Tuning a nanobody against an Aeropyrum protein

The surface this nanobody covers is part beta sheet, part helix, with acidic side chains scattered among hydrophobic ones. It belongs to a plant antimicrobial peptide domain-containing protein from Aeropyrum. All structures here are modelled, so every binding effect is a prediction, not a measurement.

Target sequence: MGSGDNGRESLEEALERTLEELSLLIGKKLVGVALSTYALELVFEDCRVVAVSPSPGIPELRVSSLEEGECRCLKECLEKHGIGKEETQDCMDACIESTYKEAGGGEG

Starting nanobody: QVQLVESGGGLVQPGRSLRLSCAASGYDLGGNYVAWYRQAPGKQRELVASIFLSDFIKYADSVKGRFTISRDNGKNTVYLQMNSLKPEDTAVYYCNVKSLGYWGQGTQVTVSS

In silico complex, binder last:
């Protein structure tokens, strides 16, 4: 990879790095999913998100984290209402608004 | 430091389309909650659309079927595709990252013949 080489990352090295990042998720529960025409997203119990996006050649994988408030809201709403329900979306909207009321109130 | 930059606004005739972008720097949006708001002269700011992850999406009734929100995590950007624009869509459009309380400076959309 870059630290032990001339600094360029091959496709194989990128895949190896991605597998290392994914290995940190082994044994963790999948607690949420999202699928659209531009991404598949898998949410794990430690609030990490694996996003899979189309690209020429090998699909792009990106690992990121949800903020604590978003992650807690997602877990609660999915536990209460399940995946793909209008109630789940309403729950998320309400939970986010309540969680960040002071931070982002939306008033101007 | 976190910055949100809206772009893509302009002056267009009714029935045309615009695509707004909200690009973030200094913060990885990831799947976190992002919303578009708009404010017309003399009116209160109103929610237009919101997205969490890729598929927890909500629209104001006045834009359903015409506007589409989406995100590209690789570009750290959220989009608002605005089709079939009407004069009542005229406003300054703002993006907002709710968890951080950050707002962009806004981009003007004017729909007029």
């Amino acid at each position: 990879m870059g630290s032990g080489d001339n600094g360029r990352e091959s496709l194989e090295e990128a895949l190896e790095r991605t597998l290392e990042e994914l290995s940190l998720l082994i044994g963790k529960k999948l607690v949420g999913v999202a699928l659209s025409t531009y991404a598949l997203e898998l949410v794990f119990e430690d609030c990490r998100v694996v996003a899979v996006s189309p690209s020429p050649g090998i699909p792009e994988l990106r690992v990121s984290s949800l903020e604590e408030g978003e992650c807690r809201c997602l877990k609660e709403c999915l536990e209460k209402h399940g995946i793909g329900k209008e109630e789940t979306q309403d729950c998320m909207d309400a939970c986010i608004e309540s969680t960040y009321k002071e931070a982002g109130g939306g008033e101007g | 430091q976190v910055q949100l930059v809206e772009s893509g606004g302009g002056l267009v005739q009714p029935g045309r389309s615009l695509r707004l972008s909200c690009a973030a720097s200094g913060y990885d949006l990831g799947g976190n909650y992002v919303a578009w708001y708009r404010q017309a002269p003399g009116k209160q700011r109103e929610l237009v659309a919101s997205i969490f992850l890729s598929d927890f999406i909500k629209y104001a009734d006045s834009v359903k079927g015409r506007f589409t929100i989406s995100r590209d995590n690789g570009k750290n950007t959220v989009y608002l595709q605005m089709n079939s624009l009407k004069p009542e869509d005229t406003a300054v459009y703002y993006c907002n990252v709710k968890s951080l309380g950050y707002w962009g400076q806004g981009t003007q959309v004017t729909v007029s013949s």

Numbering runs sequentially along each chain, without an antibody scheme. Each variant is built on and compared with the template, the best design so far.

The first variant, Phe52Ile with Leu53Phe, appears to compromise predicted binding severely. In the template's CDR2, Phe52 rests on target Leu66, Leu74 and Met92, and Leu53 on target Ala34 and Val43. The variant has no reliable pose although both swaps stay hydrophobic, suggesting that shape matters here.

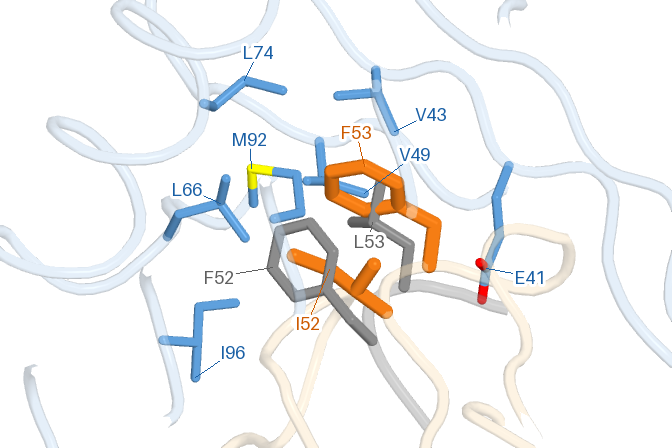
Phe52Ile and Leu53Phe near target Val43, Leu74 and Met92, with old side chains gray, new ones orange and target residues blue. In every panel, a dashed line is a polar contact in that particular model; the description keeps to bonds found in a majority of the models.

With Asp28Glu and Tyr33Ile, the binder is predicted to grip far worse. In CDR1, Asp28 forms a salt bridge with target Arg62, while Tyr33 lies against target Glu70 and Ile96. Lengthening the acid or removing the ring could upset this fit, but the new pose is too uncertain to tell.

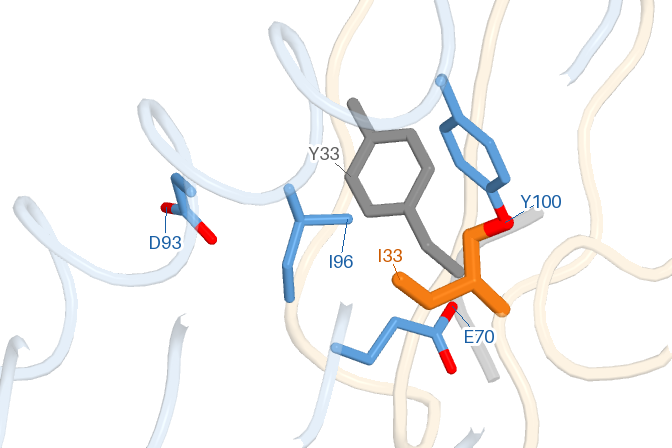
Tyr33Ile beside target Glu70, Asp93 and Ile96.

Once Ser50Arg and Leu100Arg are introduced, the nanobody is expected to become a tighter binder. Neither original residue holds a steady contact. Arg50 in CDR2 now pairs with target Asp93 and hydrogen-bonds to Gln89, and Arg100 in CDR3 pairs with target Glu67. Matching these negative charges plausibly outweighs hydrogen bonds lost elsewhere. Both swaps enter the template.

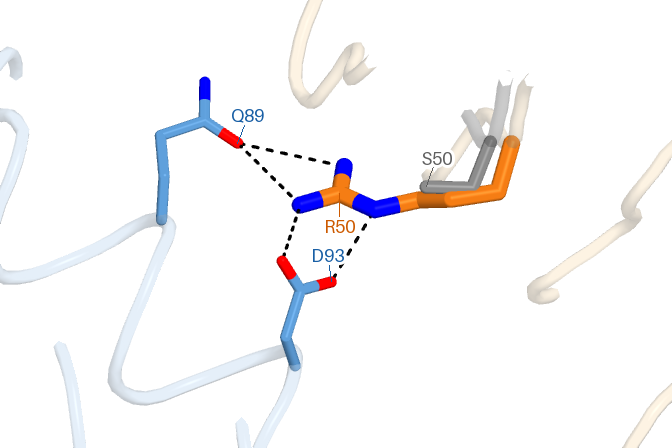
Ser50Arg beside target Gln89 and Asp93.

The sequence containing Phe56Tyr and Ser99Tyr is predicted to bind far more loosely. The template's Phe56 sits against target Leu74 and Met92, and Ser99 against target Glu67 and Tyr100. A ring at 99 may crowd CDR3, though no dependable pose shows this.

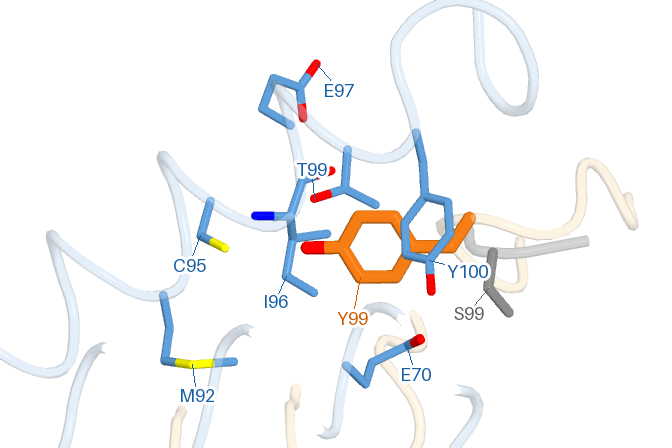
Ser99Tyr, overlaid on the template's pose, near target Glu70, Ile96 and Tyr100.

Together, Ser54Gly, Ser99Gly and Gly101Asn make the binder's predicted hold worse. Gly54 loses serine's side-chain hydrogen bonds to target Ser36 and Glu41, keeping only the backbone bond to Glu41. Gly99 and Asn101 merely graze the target. The new glycines may also loosen their loops.

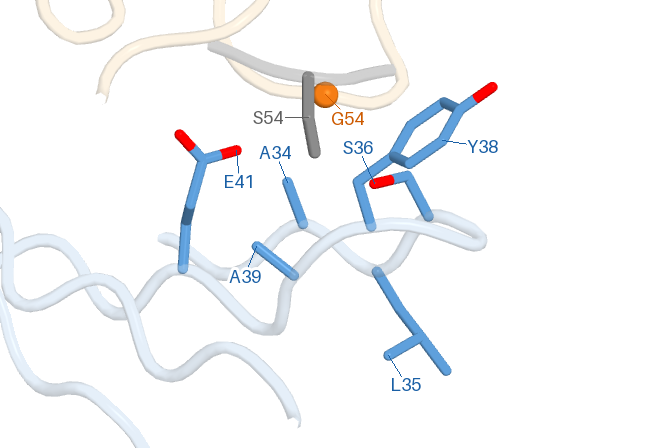
Ser54Gly near target Ser36, Tyr38 and Glu41.

The computed outcome of Gly30Leu, Ser54Thr and Phe56Tyr is a more stable complex. Where glycine offered almost nothing, Leu30 spreads over the target's sheet at Val49, Ala51, Arg62 and Ser64. Thr54 keeps the hydrogen bond to target Ser36 and adds packing against Ala34, Leu35 and Ala39. Tyr56 leaves target Leu74 and Met92 and bonds to the Gly84 backbone. Better sheet coverage is a likely reason, though no swap is isolated. All three are kept, and Tyr56's presence casts suspicion on Tyr99 in the earlier pairing.

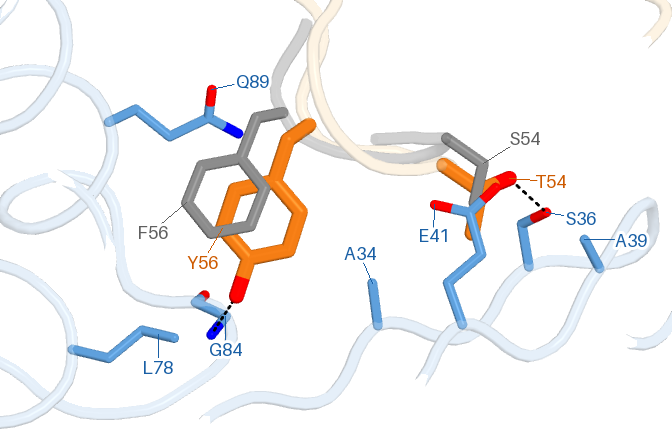
Ser54Thr and Phe56Tyr near target Ser36, Glu41, Gly84 and Gln89.

In the model, Gly31Tyr, Asp55Phe and Lys58Ser appear to compromise binding badly. Tyr31 reaches target Val49 as Leu30 loses it, and Phe55 meets target Ala34. Ser58 offers a hydrogen bond to target Asp93 in place of lysine's salt bridges to Asp90 and Asp93. The rings seem poor compensation for the lost charge pairing.

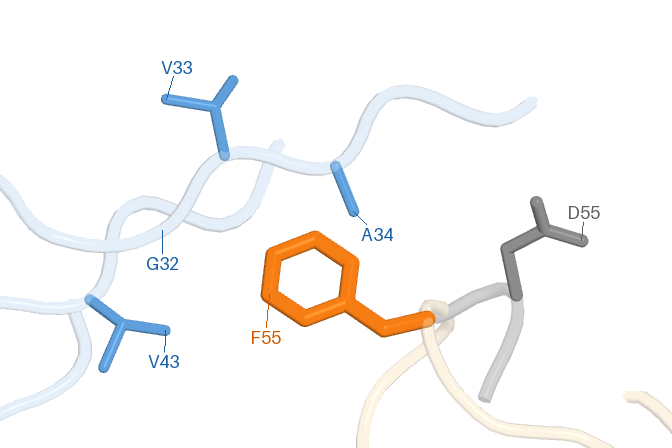
Asp55Phe near target Ala34 and Val43, with the template overlaid on the variant's pose.

With Arg50Ser and Ser99Leu, the modelled grip is worse. Leu99 touches more of the target than serine did, including Ile96 and Thr99, but Ser50 gives up the bonds to target Gln89 and Asp93. This fits a useful role for Arg50.

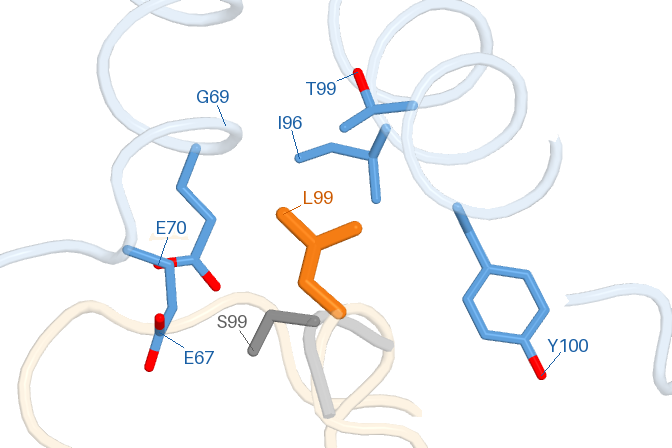
Ser99Leu near target Glu70, Ile96 and Tyr100.

Once Tyr27Ala, Gly31Gln and Arg100Lys are in place, the nanobody becomes a weaker binder in the prediction. Ala27 no longer reaches target Glu67, and Lys100 touches that acid without arginine's salt bridge. Gln31 engages target Glu41 and Val49 while Leu30 loses both, so these neighbours may compete for one patch.

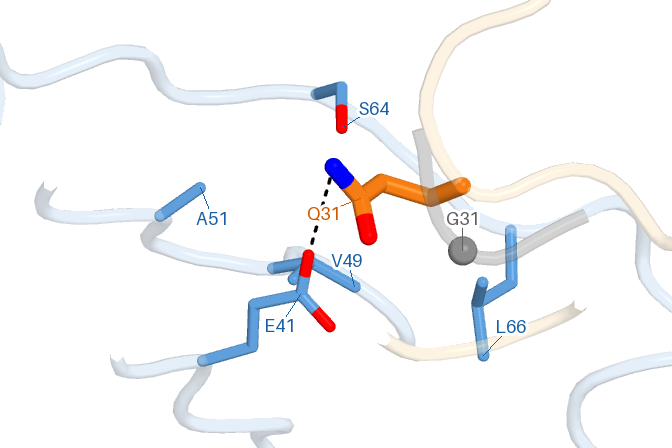
Gly31Gln near target Glu41 and Val49.

The sequence containing Leu30Tyr and Asp55Pro is expected to bind much more loosely. Tyr30 hydrogen-bonds to target Glu41 but lacks leucine's contacts with Val49 and Arg62. Pro55 loses aspartate's contact with target Ser36, and its rigid ring may distort CDR2.

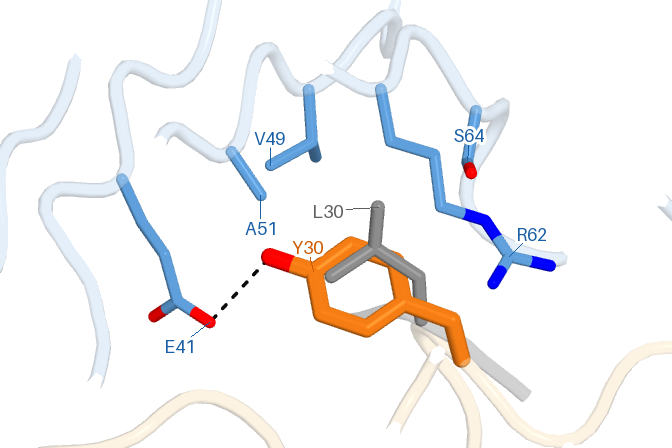
Leu30Tyr near target Glu41, Val49 and Arg62.

Arg50Tyr and Gly101Tyr make the modelled nanobody bind worse. Tyr50 still hydrogen-bonds to target Gln89 but, being neutral, cannot form the salt bridge with Asp93. Tyr101 only brushes the target. Positive charge at 50 again looks valuable.

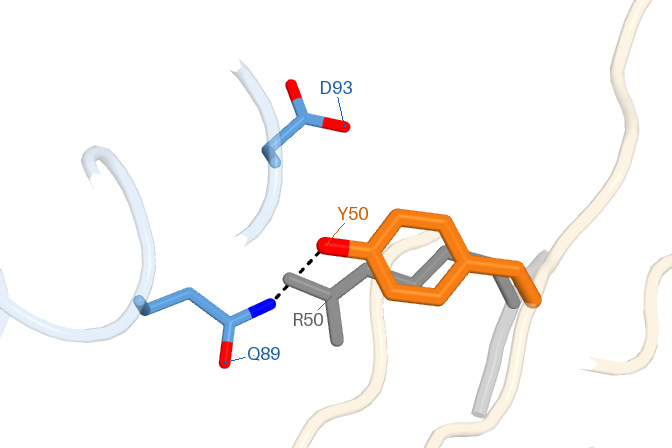
Arg50Tyr beside target Gln89 and Asp93.

The predicted outcome of Gly31Asp and Tyr33Asp is a greatly destabilized complex. The template's Tyr33 lies on target Ile96 and hydrogen-bonds to Asp93. The variant cannot be placed reliably, but losing that ring and bringing acids toward an acidic surface are both plausible costs.

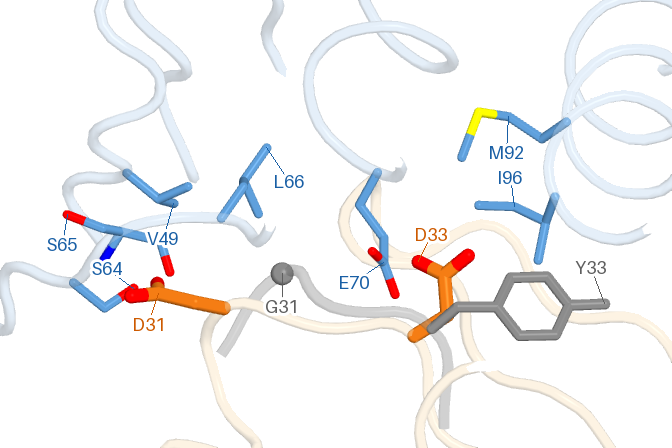
Gly31Asp and Tyr33Asp, overlaid on the template's pose, near target Leu66, Glu70 and Ile96.

Leu30Ile, Asp55Glu and Gly101Leu appear to reduce computed binding. Ile30, branched closer to the backbone, keeps target Arg62 and Ser64 but misses Glu41, Val49 and Ala51. Glu55 bonds to the backbone of target Leu35 and Leu101 meets target Ala103, apparently too little in return. The binder's Arg71 also loses its salt bridge to target Glu41.

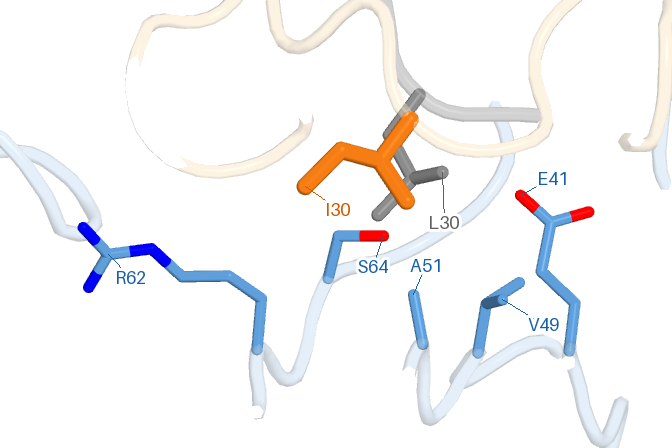
Leu30Ile near target Val49, Ala51 and Arg62.

With Gly31Arg and Phe52Met, the binder is expected to grip far worse. No trustworthy pose emerges. Arginine may crowd Leu30, and flexible methionine may cover target Leu74 and Met92 less well than the phenyl ring does.

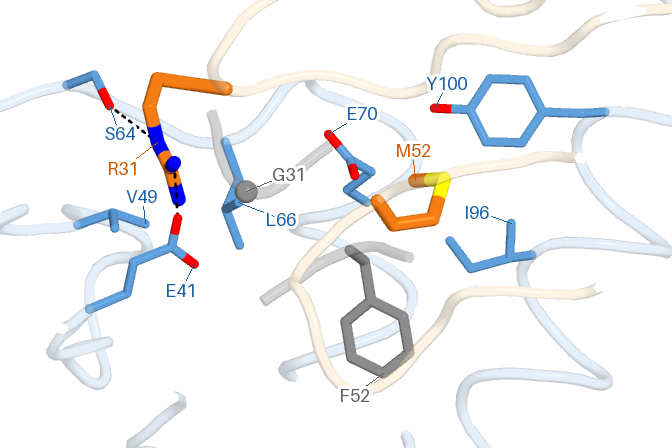
Gly31Arg and Phe52Met near target Val49, Leu66 and Glu70.

Once Asp28Gln, Leu53Trp and Gly101Ala are introduced, predicted binding becomes much weaker. In the template, Asp28 touches target Ser64, and Leu53 fits among target Ala34, Val43 and Leu74. Tryptophan may be too large for that space, but the variant's contacts are unresolved.

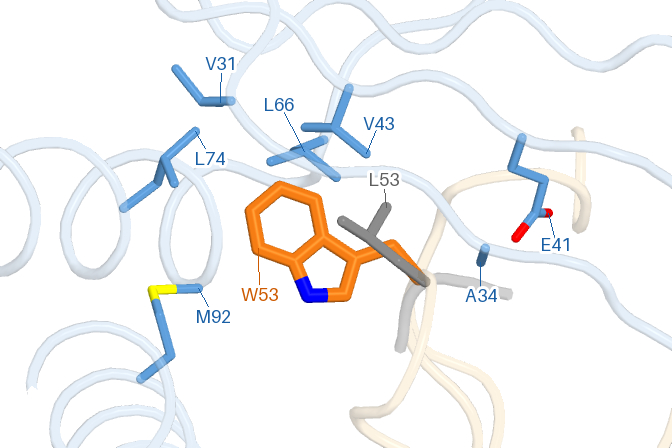
Leu53Trp near target Ala34, Val43 and Leu74.

The sequence containing Asn32Lys and Gly101Ser is predicted to bind more tightly. Asn32 bonds to the backbone of target Glu67, whereas Lys32 bonds to that of Ser65 and lies alongside Glu67. Ser101 has no lasting contact. Elsewhere, Tyr27 and Asp55 gain hydrogen bonds to target Glu67 and Leu35, respectively. The local contacts do not clearly explain the gain, though added positive charge may suit this acidic stretch. Both swaps join the template.

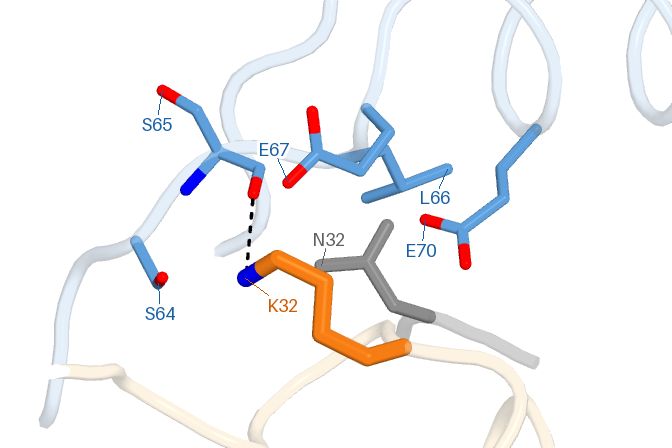
Asn32Lys near target Ser65, Glu67 and Glu70.

The modelled outcome of Phe52Leu and Leu53Met is a less stable complex. Leu52 keeps target Glu70 and Met92 but loses Leu66 and Leu74. Met53 extends to target Val33 and Leu74, seemingly without making up for the missing ring.

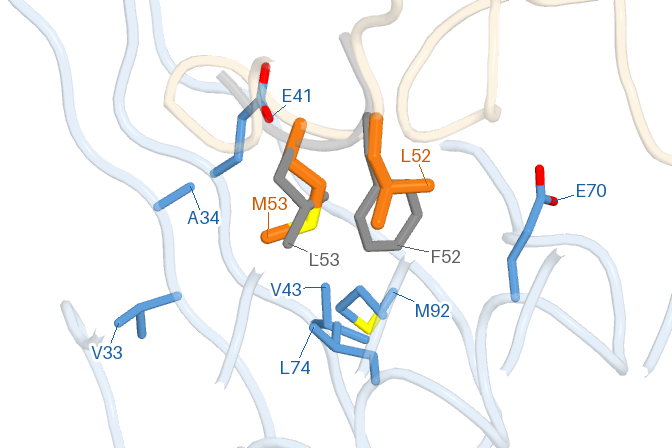
Phe52Leu and Leu53Met near target Val43, Leu74 and Met92.

The best design overall carries Gly30Leu, Asn32Lys, Ser50Arg, Ser54Thr, Phe56Tyr, Leu100Arg and Gly101Ser, and is predicted to bind far better than the starting nanobody.

Final sequence: QVQLVESGGGLVQPGRSLRLSCAASGYDLLGKYVAWYRQAPGKQRELVARIFLTDYIKYADSVKGRFTISRDNGKNTVYLQMNSLKPEDTAVYYCNVKSRSYWGQGTQVTVSS

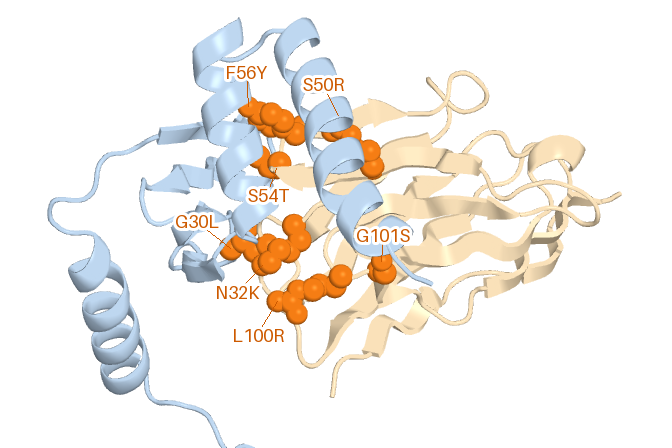
The final complex, with the target pale blue, the binder pale orange and the changed side chains as orange spheres.

Because swaps always come in groups, preferences at single positions remain inferences. The predictions favor positive side chains facing the target's acids: Arg50 at Asp93, Lys58 at Asp90 and Asp93, Arg100 and perhaps Lys32 near Glu67, alongside the unvaried Lys98 at Glu97. They also favor well-fitted hydrophobic groups on the binder, with Leu30 and Leu53 on the sheet and the rings of Tyr33, Phe52 and Tyr56 against the helices. Binder position 54 appears to suit a small hydroxyl-bearing residue such as threonine.

The predictions disfavor designs that remove the binder's salt bridges, replace Gly31, take the rings from 33 or 52, or put bulky side chains at 53 or 99. On this surface, a new contact seldom seems to pay when an established one is lost with it.